# Designing a minibinder against an IS3 family transposase

The target was an IS3 family transposase from *Periweissella cryptocerci*.

Target sequence: MNQIWFTDITYVKTVRDGWTYLASVIDMHSRRIIGYAYGFHKDTTLALMALSNALLSRDIRPDETILHSDNGPEFTSIDYEVVAEAYKLRRSYSAPGVPYDQAVIESFHATLKKEEVHPNVYESFEEARVRLIYWIEHWYNRTRFHSSLDYLSPVEFEKELAVKKVPTVQKT

Starting binder sequence: QLRERRRSLLRQMPEYVAQFPQMMQHAAAKGLYPVYKVMLRRLKRFMARFAEELRELEEEEARQ

Predicted structure:
């Protein structure tokens, strides 16, 4: 928990407001979405909003956490680097031909698209926002079980780690 | 068209007003001044963009 965080931005279409964007931060170990932000622009500000939510929800130690992303401009900007360095996050970026680095957040995006985004037609930004918040907070993090987590939800898995401090059936 | 653009702009306001000040308070409490400055600058840029776009829409409406 808190050893590797992945972050990325995906897009969500709405009828009235066009393309919109979801930035997410996921804990590799627990598969939990620990921060997210939804907005009209794919930019540094959206990435910072998601990272800020993760930092507000987690009390991390210096150099404990690798923050991993692709090499996009949102994640290599000066402002993003200032925030990451101040919190002593160790930044890591995807290299060409190293697909393993992104598997966890790509799996989350695929699940989100298959289960929530593609089956629905969002009329507006606000409708999409409400549904995405519910799907992440109440379904994905708290209810959806994962075979890789011994059939626990991400929140349940993290609770069990905090109680026992036992290495689980975590498989890479 | 103009009313739709104004509505879209106003939908962004609550996110910026709530989140960046919250992070600024967190950074101040931890003595992380560079983070405080980043969040303040991003909030100021949003407010300036918001004010300018609203002003432009009002001017366009006045010409119509």
């Amino acid at each position: 928990m808190n050893q590797i965080w992945f972050t990325d931005i995906t897009y969500v279409k709405t009828v009235r407001d066009g393309w919109t964007y979801l930035a997410s931060v996921i804990d590799m170990h627990s598969r939990r979405i620990i921060g997210y932000a939804y907005g009209f622009h794919k930019d540094t500000t959206l990435a910072l909003m998601a990272l800020s939510n993760a930092l507000l929800s987690r009390d991390i130690r210096p150099d404990e956490t690798i923050l991993h992303s692709d090499n996009g401009p949102e994640f290599t900007s000066i402002d993003y680097e200032v925030v990451a360095e101040a919190y002593k996050l160790r930044r890591s970026y995807s290299a060409p031909g190293v697909p393993y680095d992104q598997a966890v957040i790509e799996s989350f995006h695929a699940t989100l698209k298959k289960e929530e985004v593609h089956p629905n037609v969002y009329e507006s930004f606000e409708e999409a926002r409400v549904r995405l918040i519910y799907w992440i907070e109440h379904w994905y993090n708290r209810t959806r079980f994962h075979s890789s987590l011994d059939y626990l939800s991400p929140v349940e898995f993290e609770k069990e780690l905090a109680v026992k401090k036992v290495p689980t059936v975590q498989k890479t | 068209q103009l009313r739709e653009r104004r509505r879209s702009l106003l939908r962004q306001m609550p996110e910026y007003v709530a989140q960046f000040p919250q992070m600024m308070q967190h950074a101040a409490a931890k003595g992380l001044y560079p983070v405080y400055k980043v969040m303040l600058r991003r909030l100021k840029r949003f407010m300036a963009r918001f004010a300018e776009e609203l002003r432009e829409l009002e001017e366009e409406e006045a010409r119509q």

All structures and binding outcomes described here were predicted by computer, not measured.

## 1. M39L

The substitution M39L, in the binder's second helix, ranked far worse than the starting design, which served as the baseline. Methionine had only grazed target S52 and V83, whereas leucine rested against target M49 and the binder sat differently. The original fit may have needed a flexible, unbranched side chain here.

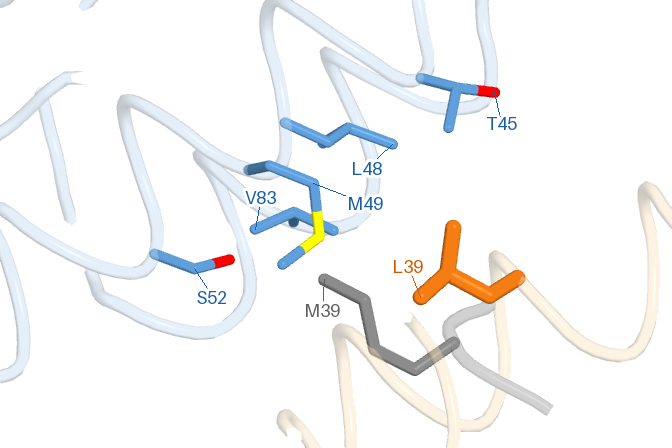
Binder M39L, with the old side chain in gray, the new one in orange, and target T45, L48, M49, S52 and V83 in blue. Only one of the repeated predictions is pictured each time, with dashes for its possible hydrogen bonds; the text goes by what most predictions agree on, which may be fewer bonds.

## 2. V35I

V35I, also in helix 2, gave a much poorer predicted binder. Valine had nestled against target V83 and Y87, but with isoleucine the binder could not be placed reliably. This hydrophobic patch perhaps lacked room for another carbon.

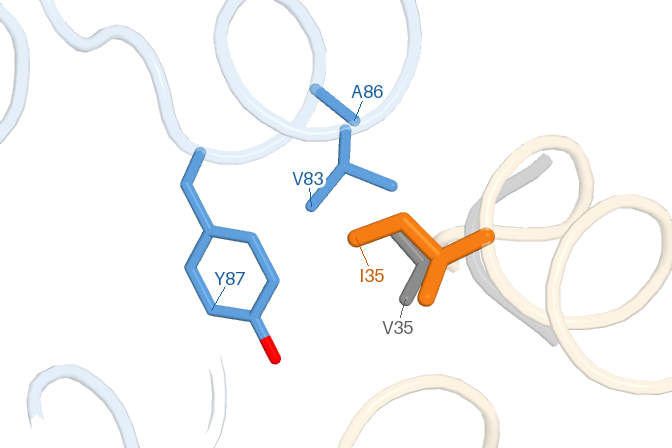
Binder V35I beside target V83, A86 and Y87.

## 3. Q22I

In helix 1, Q22I ranked about level with the baseline and was not kept. Both side chains lay against target L56. Binder Q19 lost its hydrogen bond to the backbone of target M49, with no evident net cost.

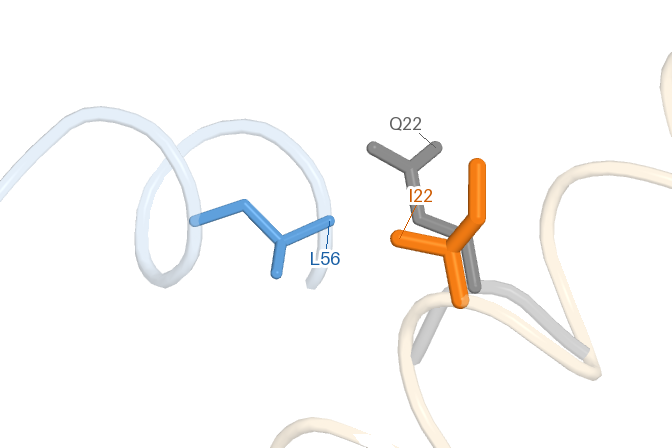
Binder Q22I next to target L56.

## 4. Q22A

Q22A left the ranking essentially unchanged, and glutamine stayed. Alanine scarcely reached target L56, on which glutamine had rested, suggesting that this contact contributed little.

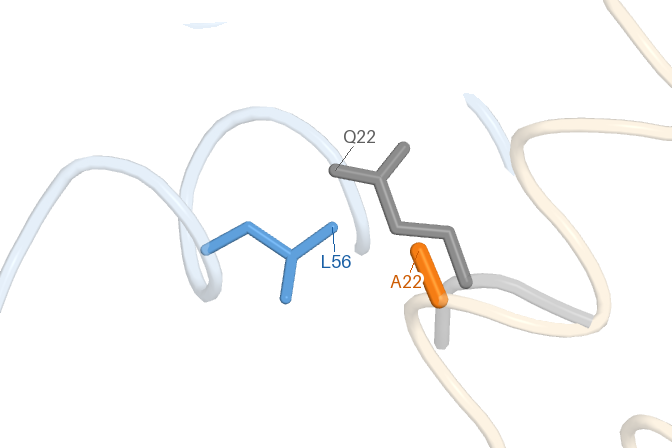
Binder Q22A next to target L56.

## 5. M39Q

The M39Q candidate underperformed severely in silico. Methionine's light contacts with target S52 and V83 gave way to a complex with no dependable arrangement. Glutamine is unbranched but polar, and leucine is nonpolar but branched, so the position probably needed both methionine's shape and its hydrophobicity.

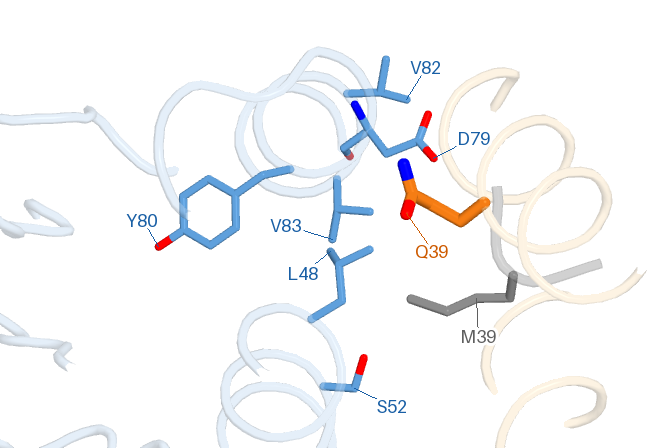
Binder M39Q laid onto the baseline's pose, with target L48, S52, D79, Y80, V82 and V83.

## 6. M23S

With M23S in helix 1, the design ranked worse. Methionine had spanned target S52, L55, L56 and Y87, while the small, polar serine only brushed S52 and L56. Lost hydrophobic packing was the likely cause. Binder Q19 also lost its bond to the target backbone, but Q22I had tolerated that.

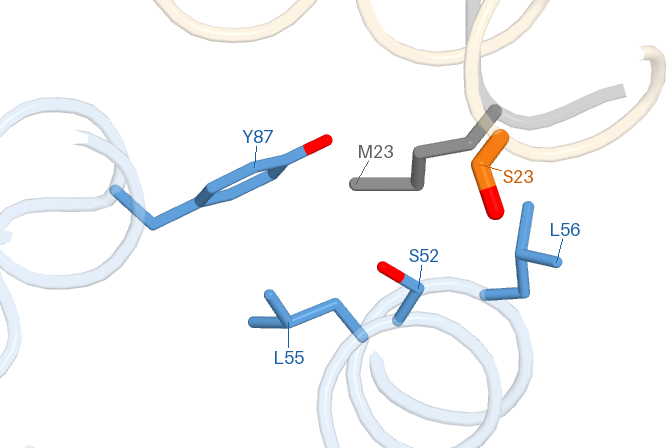
Binder M23S among target S52, L55, L56 and Y87.

## 7. V38H

V38H, in helix 2, ranked far below the baseline. Valine had fitted against target D79, V82 and V83, and histidine left the binder's placement uncertain. A larger, polar ring plausibly made a poor partner for the two target valines.

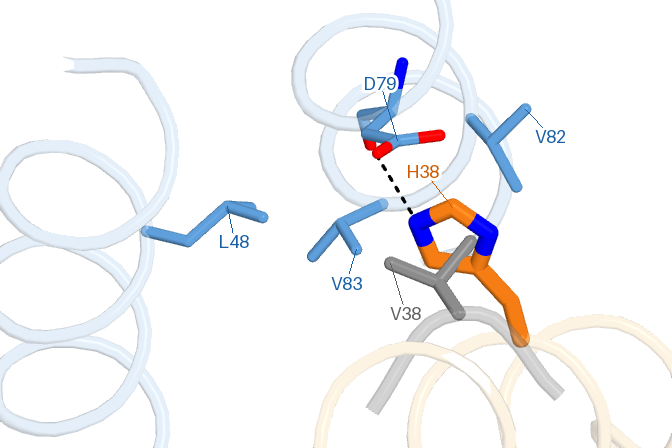
Binder V38H with target L48, D79, V82 and V83.

## 8. K30L

A much poorer predicted binder came from K30L, late in helix 1. Lysine had made only glancing contact with target Y87, yet the leucine candidate had no reliable binding geometry. The contacts did not explain so large an effect.

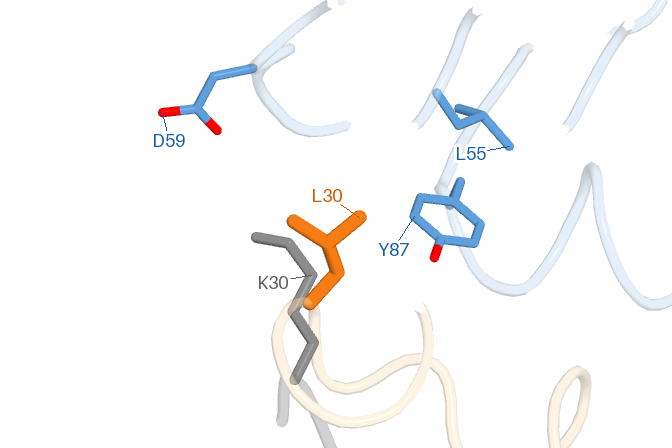
Binder K30L laid onto the baseline's pose, near target L55, D59 and Y87.

## 9. R42E

The charge reversal R42E, in helix 2, underperformed in silico. Arginine had lain against target T44 and D79, forming a salt bridge with D79 and a hydrogen bond to T45. Glutamate still bonded to T45 and met target L48, but brought a negative charge close to D79. Exchanging attraction for repulsion probably explained the decline. Binder Q19 again lost its bond to the target backbone.

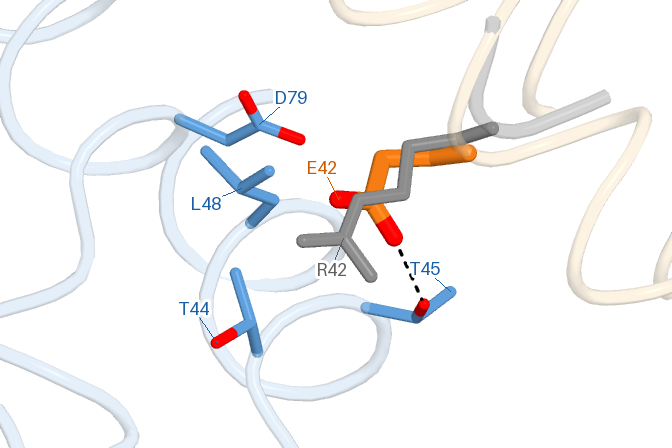
Binder R42E with target T44, T45, L48 and D79.

## 10. Q12F

Q12F, in helix 1, outperformed the starting design in silico and became the new baseline. Glutamine had leaned on target F40 alone, whereas phenylalanine engaged both F40 and F125. Aromatic rings can bury broad nonpolar surfaces against one another, and this apparently outweighed the loss of binder Q19's hydrogen bonds to target N53 and the M49 backbone.

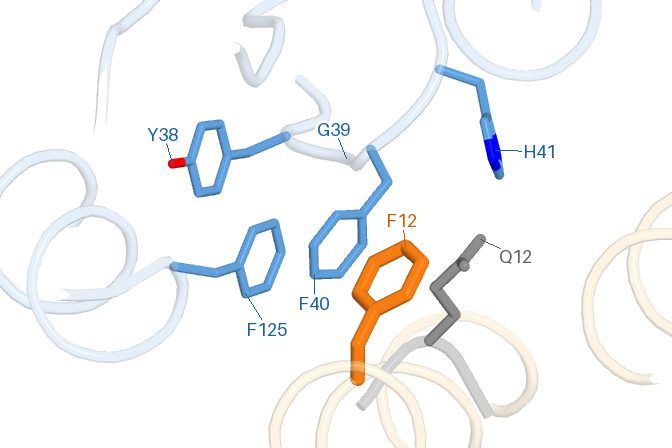
Binder Q12F with target Y38, G39, F40, H41 and F125.

## 11. V38M

Added to the baseline carrying Q12F, V38M ranked worse. Methionine kept valine's contact with target D79 and reached L48, but gave up V82 and V83. Binder F20 also drew away from target T45, and binder M23 from target L55 and L56. Together with V38H, this suggested a preference for a compact hydrophobic side chain facing the target's valines.

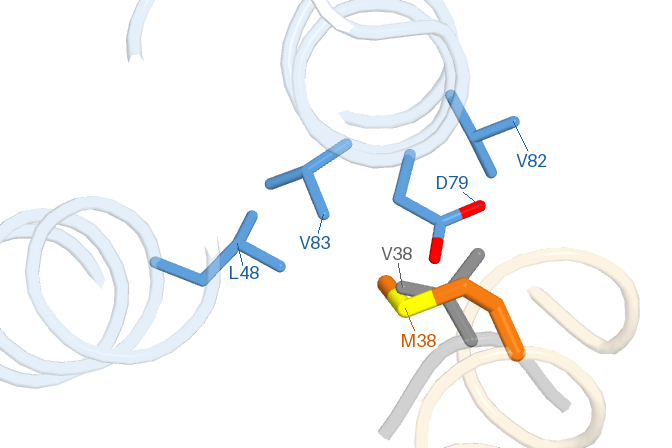
Binder V38M with target L48, D79, V82 and V83.

## 12. L9Q

The helix 1 substitution L9Q made no appreciable difference to the ranking and was not carried forward. Glutamine preserved leucine's packing against target F40 and added a hydrogen bond to target H41. Losses elsewhere may have offset this, since binder R49 no longer rested on H41, nor binder M23 on target L55 and L56.

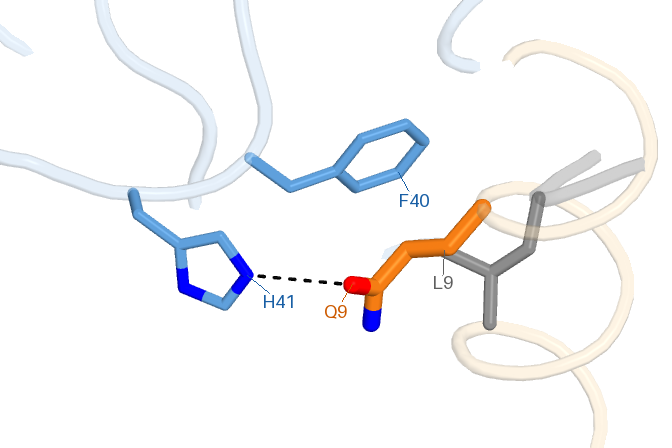
Binder L9Q beside target F40 and H41.

## 13. V38I

V38I performed on a par with the baseline in silico, so valine remained. Isoleucine retained the contacts with target D79, V82 and V83, although binder M23 slipped off target L55. Unlike histidine and methionine, isoleucine shares valine's branch next to the backbone, which may have preserved the fit. The same exchange had been very costly at binder position 35, so even a conservative substitution depended on its surroundings.

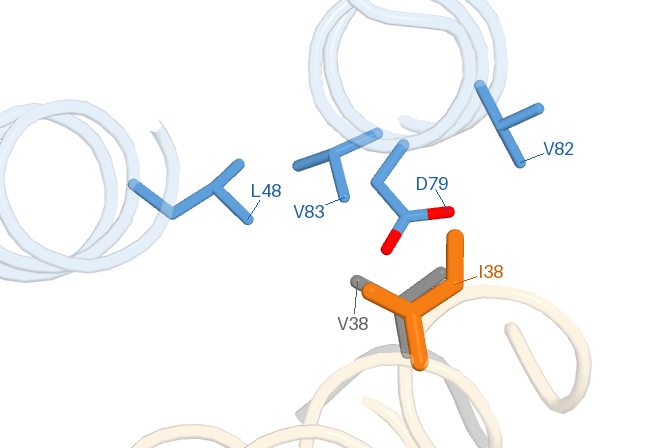
Binder V38I with target L48, D79, V82 and V83.

## 14. P34M

Near the start of helix 2, P34M yielded a poorer predicted binder. Both residues merely skimmed target V82, while binder Y16 lost its packing against target T45. Proline restricts the backbone and often suits a helix's first turn, so its role may have been to position the helix.

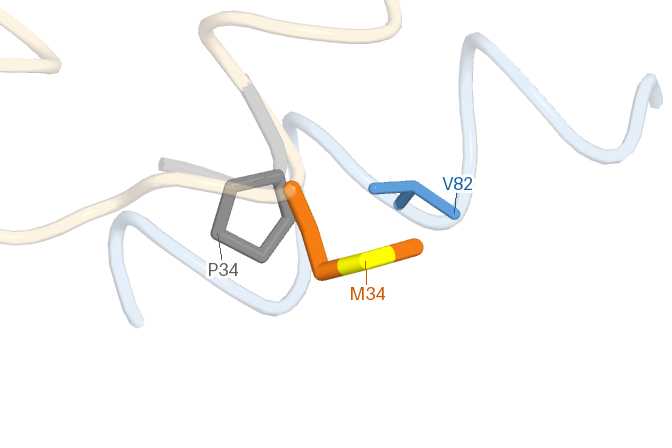
Binder P34M near target V82.

## 15. H26F

H26F, in helix 1, underperformed by a wide margin in silico. Histidine had packed against target L56 and Y87 and formed a hydrogen bond with Y87. With phenylalanine, no trustworthy placement emerged. Its ring cannot form that bond and is somewhat larger, and either difference could have mattered.

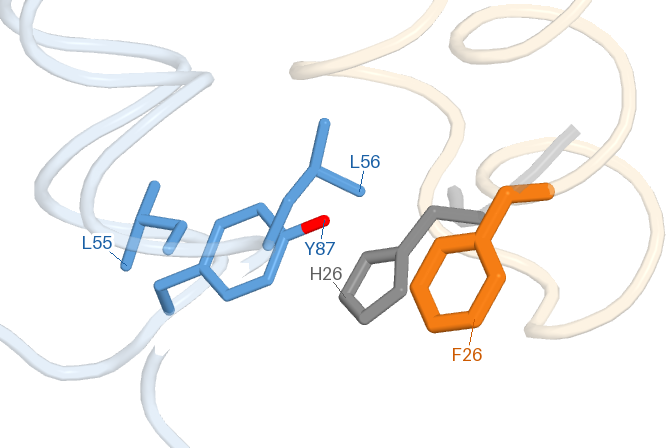
Binder H26F laid onto the baseline's pose, with target L55, L56 and Y87.

## 16. F46I

The F46I candidate, altered in helix 2, ranked better and replaced the baseline. Phenylalanine had made no consistent contact with the target, whereas isoleucine settled against target T45. Binder R5 also gained packing against target D17, and binder Q22 against target L56. The smaller side chain may have let the helices seat more closely.

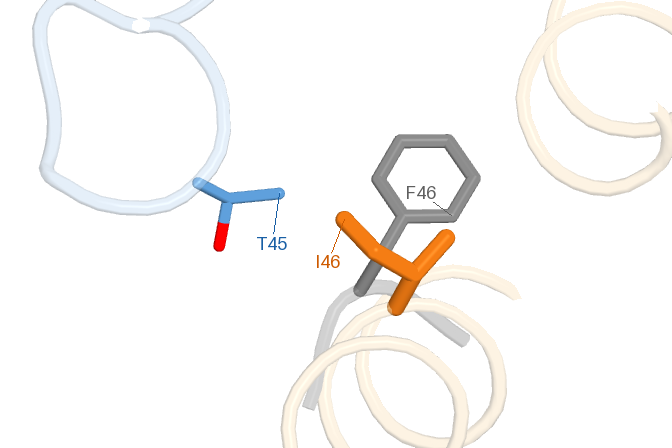
Binder F46I beside target T45.

## The resulting design

The best design combined Q12F and F46I. It ranked far better than the starting design, and its interface was predicted with confidence.

Final binder sequence: QLRERRRSLLRFMPEYVAQFPQMMQHAAAKGLYPVYKVMLRRLKRIMARFAEELRELEEEEARQ

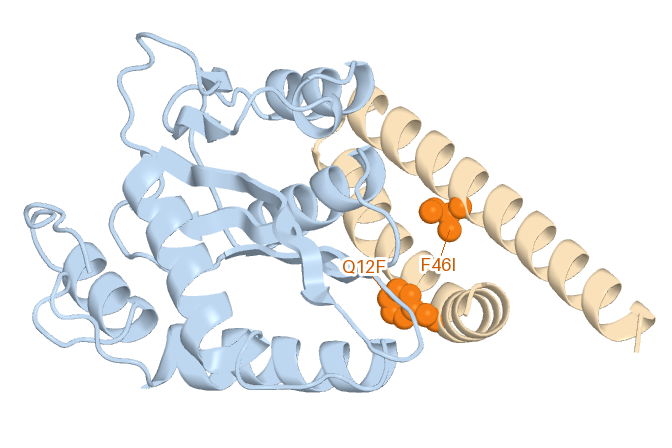
The whole final complex, with the target in pale blue, the binder in pale orange, and the side chains from Q12F and F46I as orange spheres.

## What the predictions favored

The predictions favored close hydrophobic packing along target L55, L56, V82, V83 and Y87. On the binder, this meant a long nonpolar side chain at 23, histidine with its hydrogen bond at 26, valine at 35, and valine or isoleucine at 38. A positive charge at binder position 42 suited target D79, which also formed a salt bridge with binder R41.

The predicted gains came from an aromatic ring at binder position 12, against target F40 and F125, and a compact hydrophobic residue at 46, against target T45. Binder positions 9 and 22 tolerated the substitutions tried.

The predictions disfavored a small polar residue at binder position 23, phenylalanine at 26, extra bulk at 35, histidine or methionine at 38, and a negative charge at 42. They also favored keeping binder K30, P34 and M39, whose tested replacements were costly even though these residues made little contact with the target.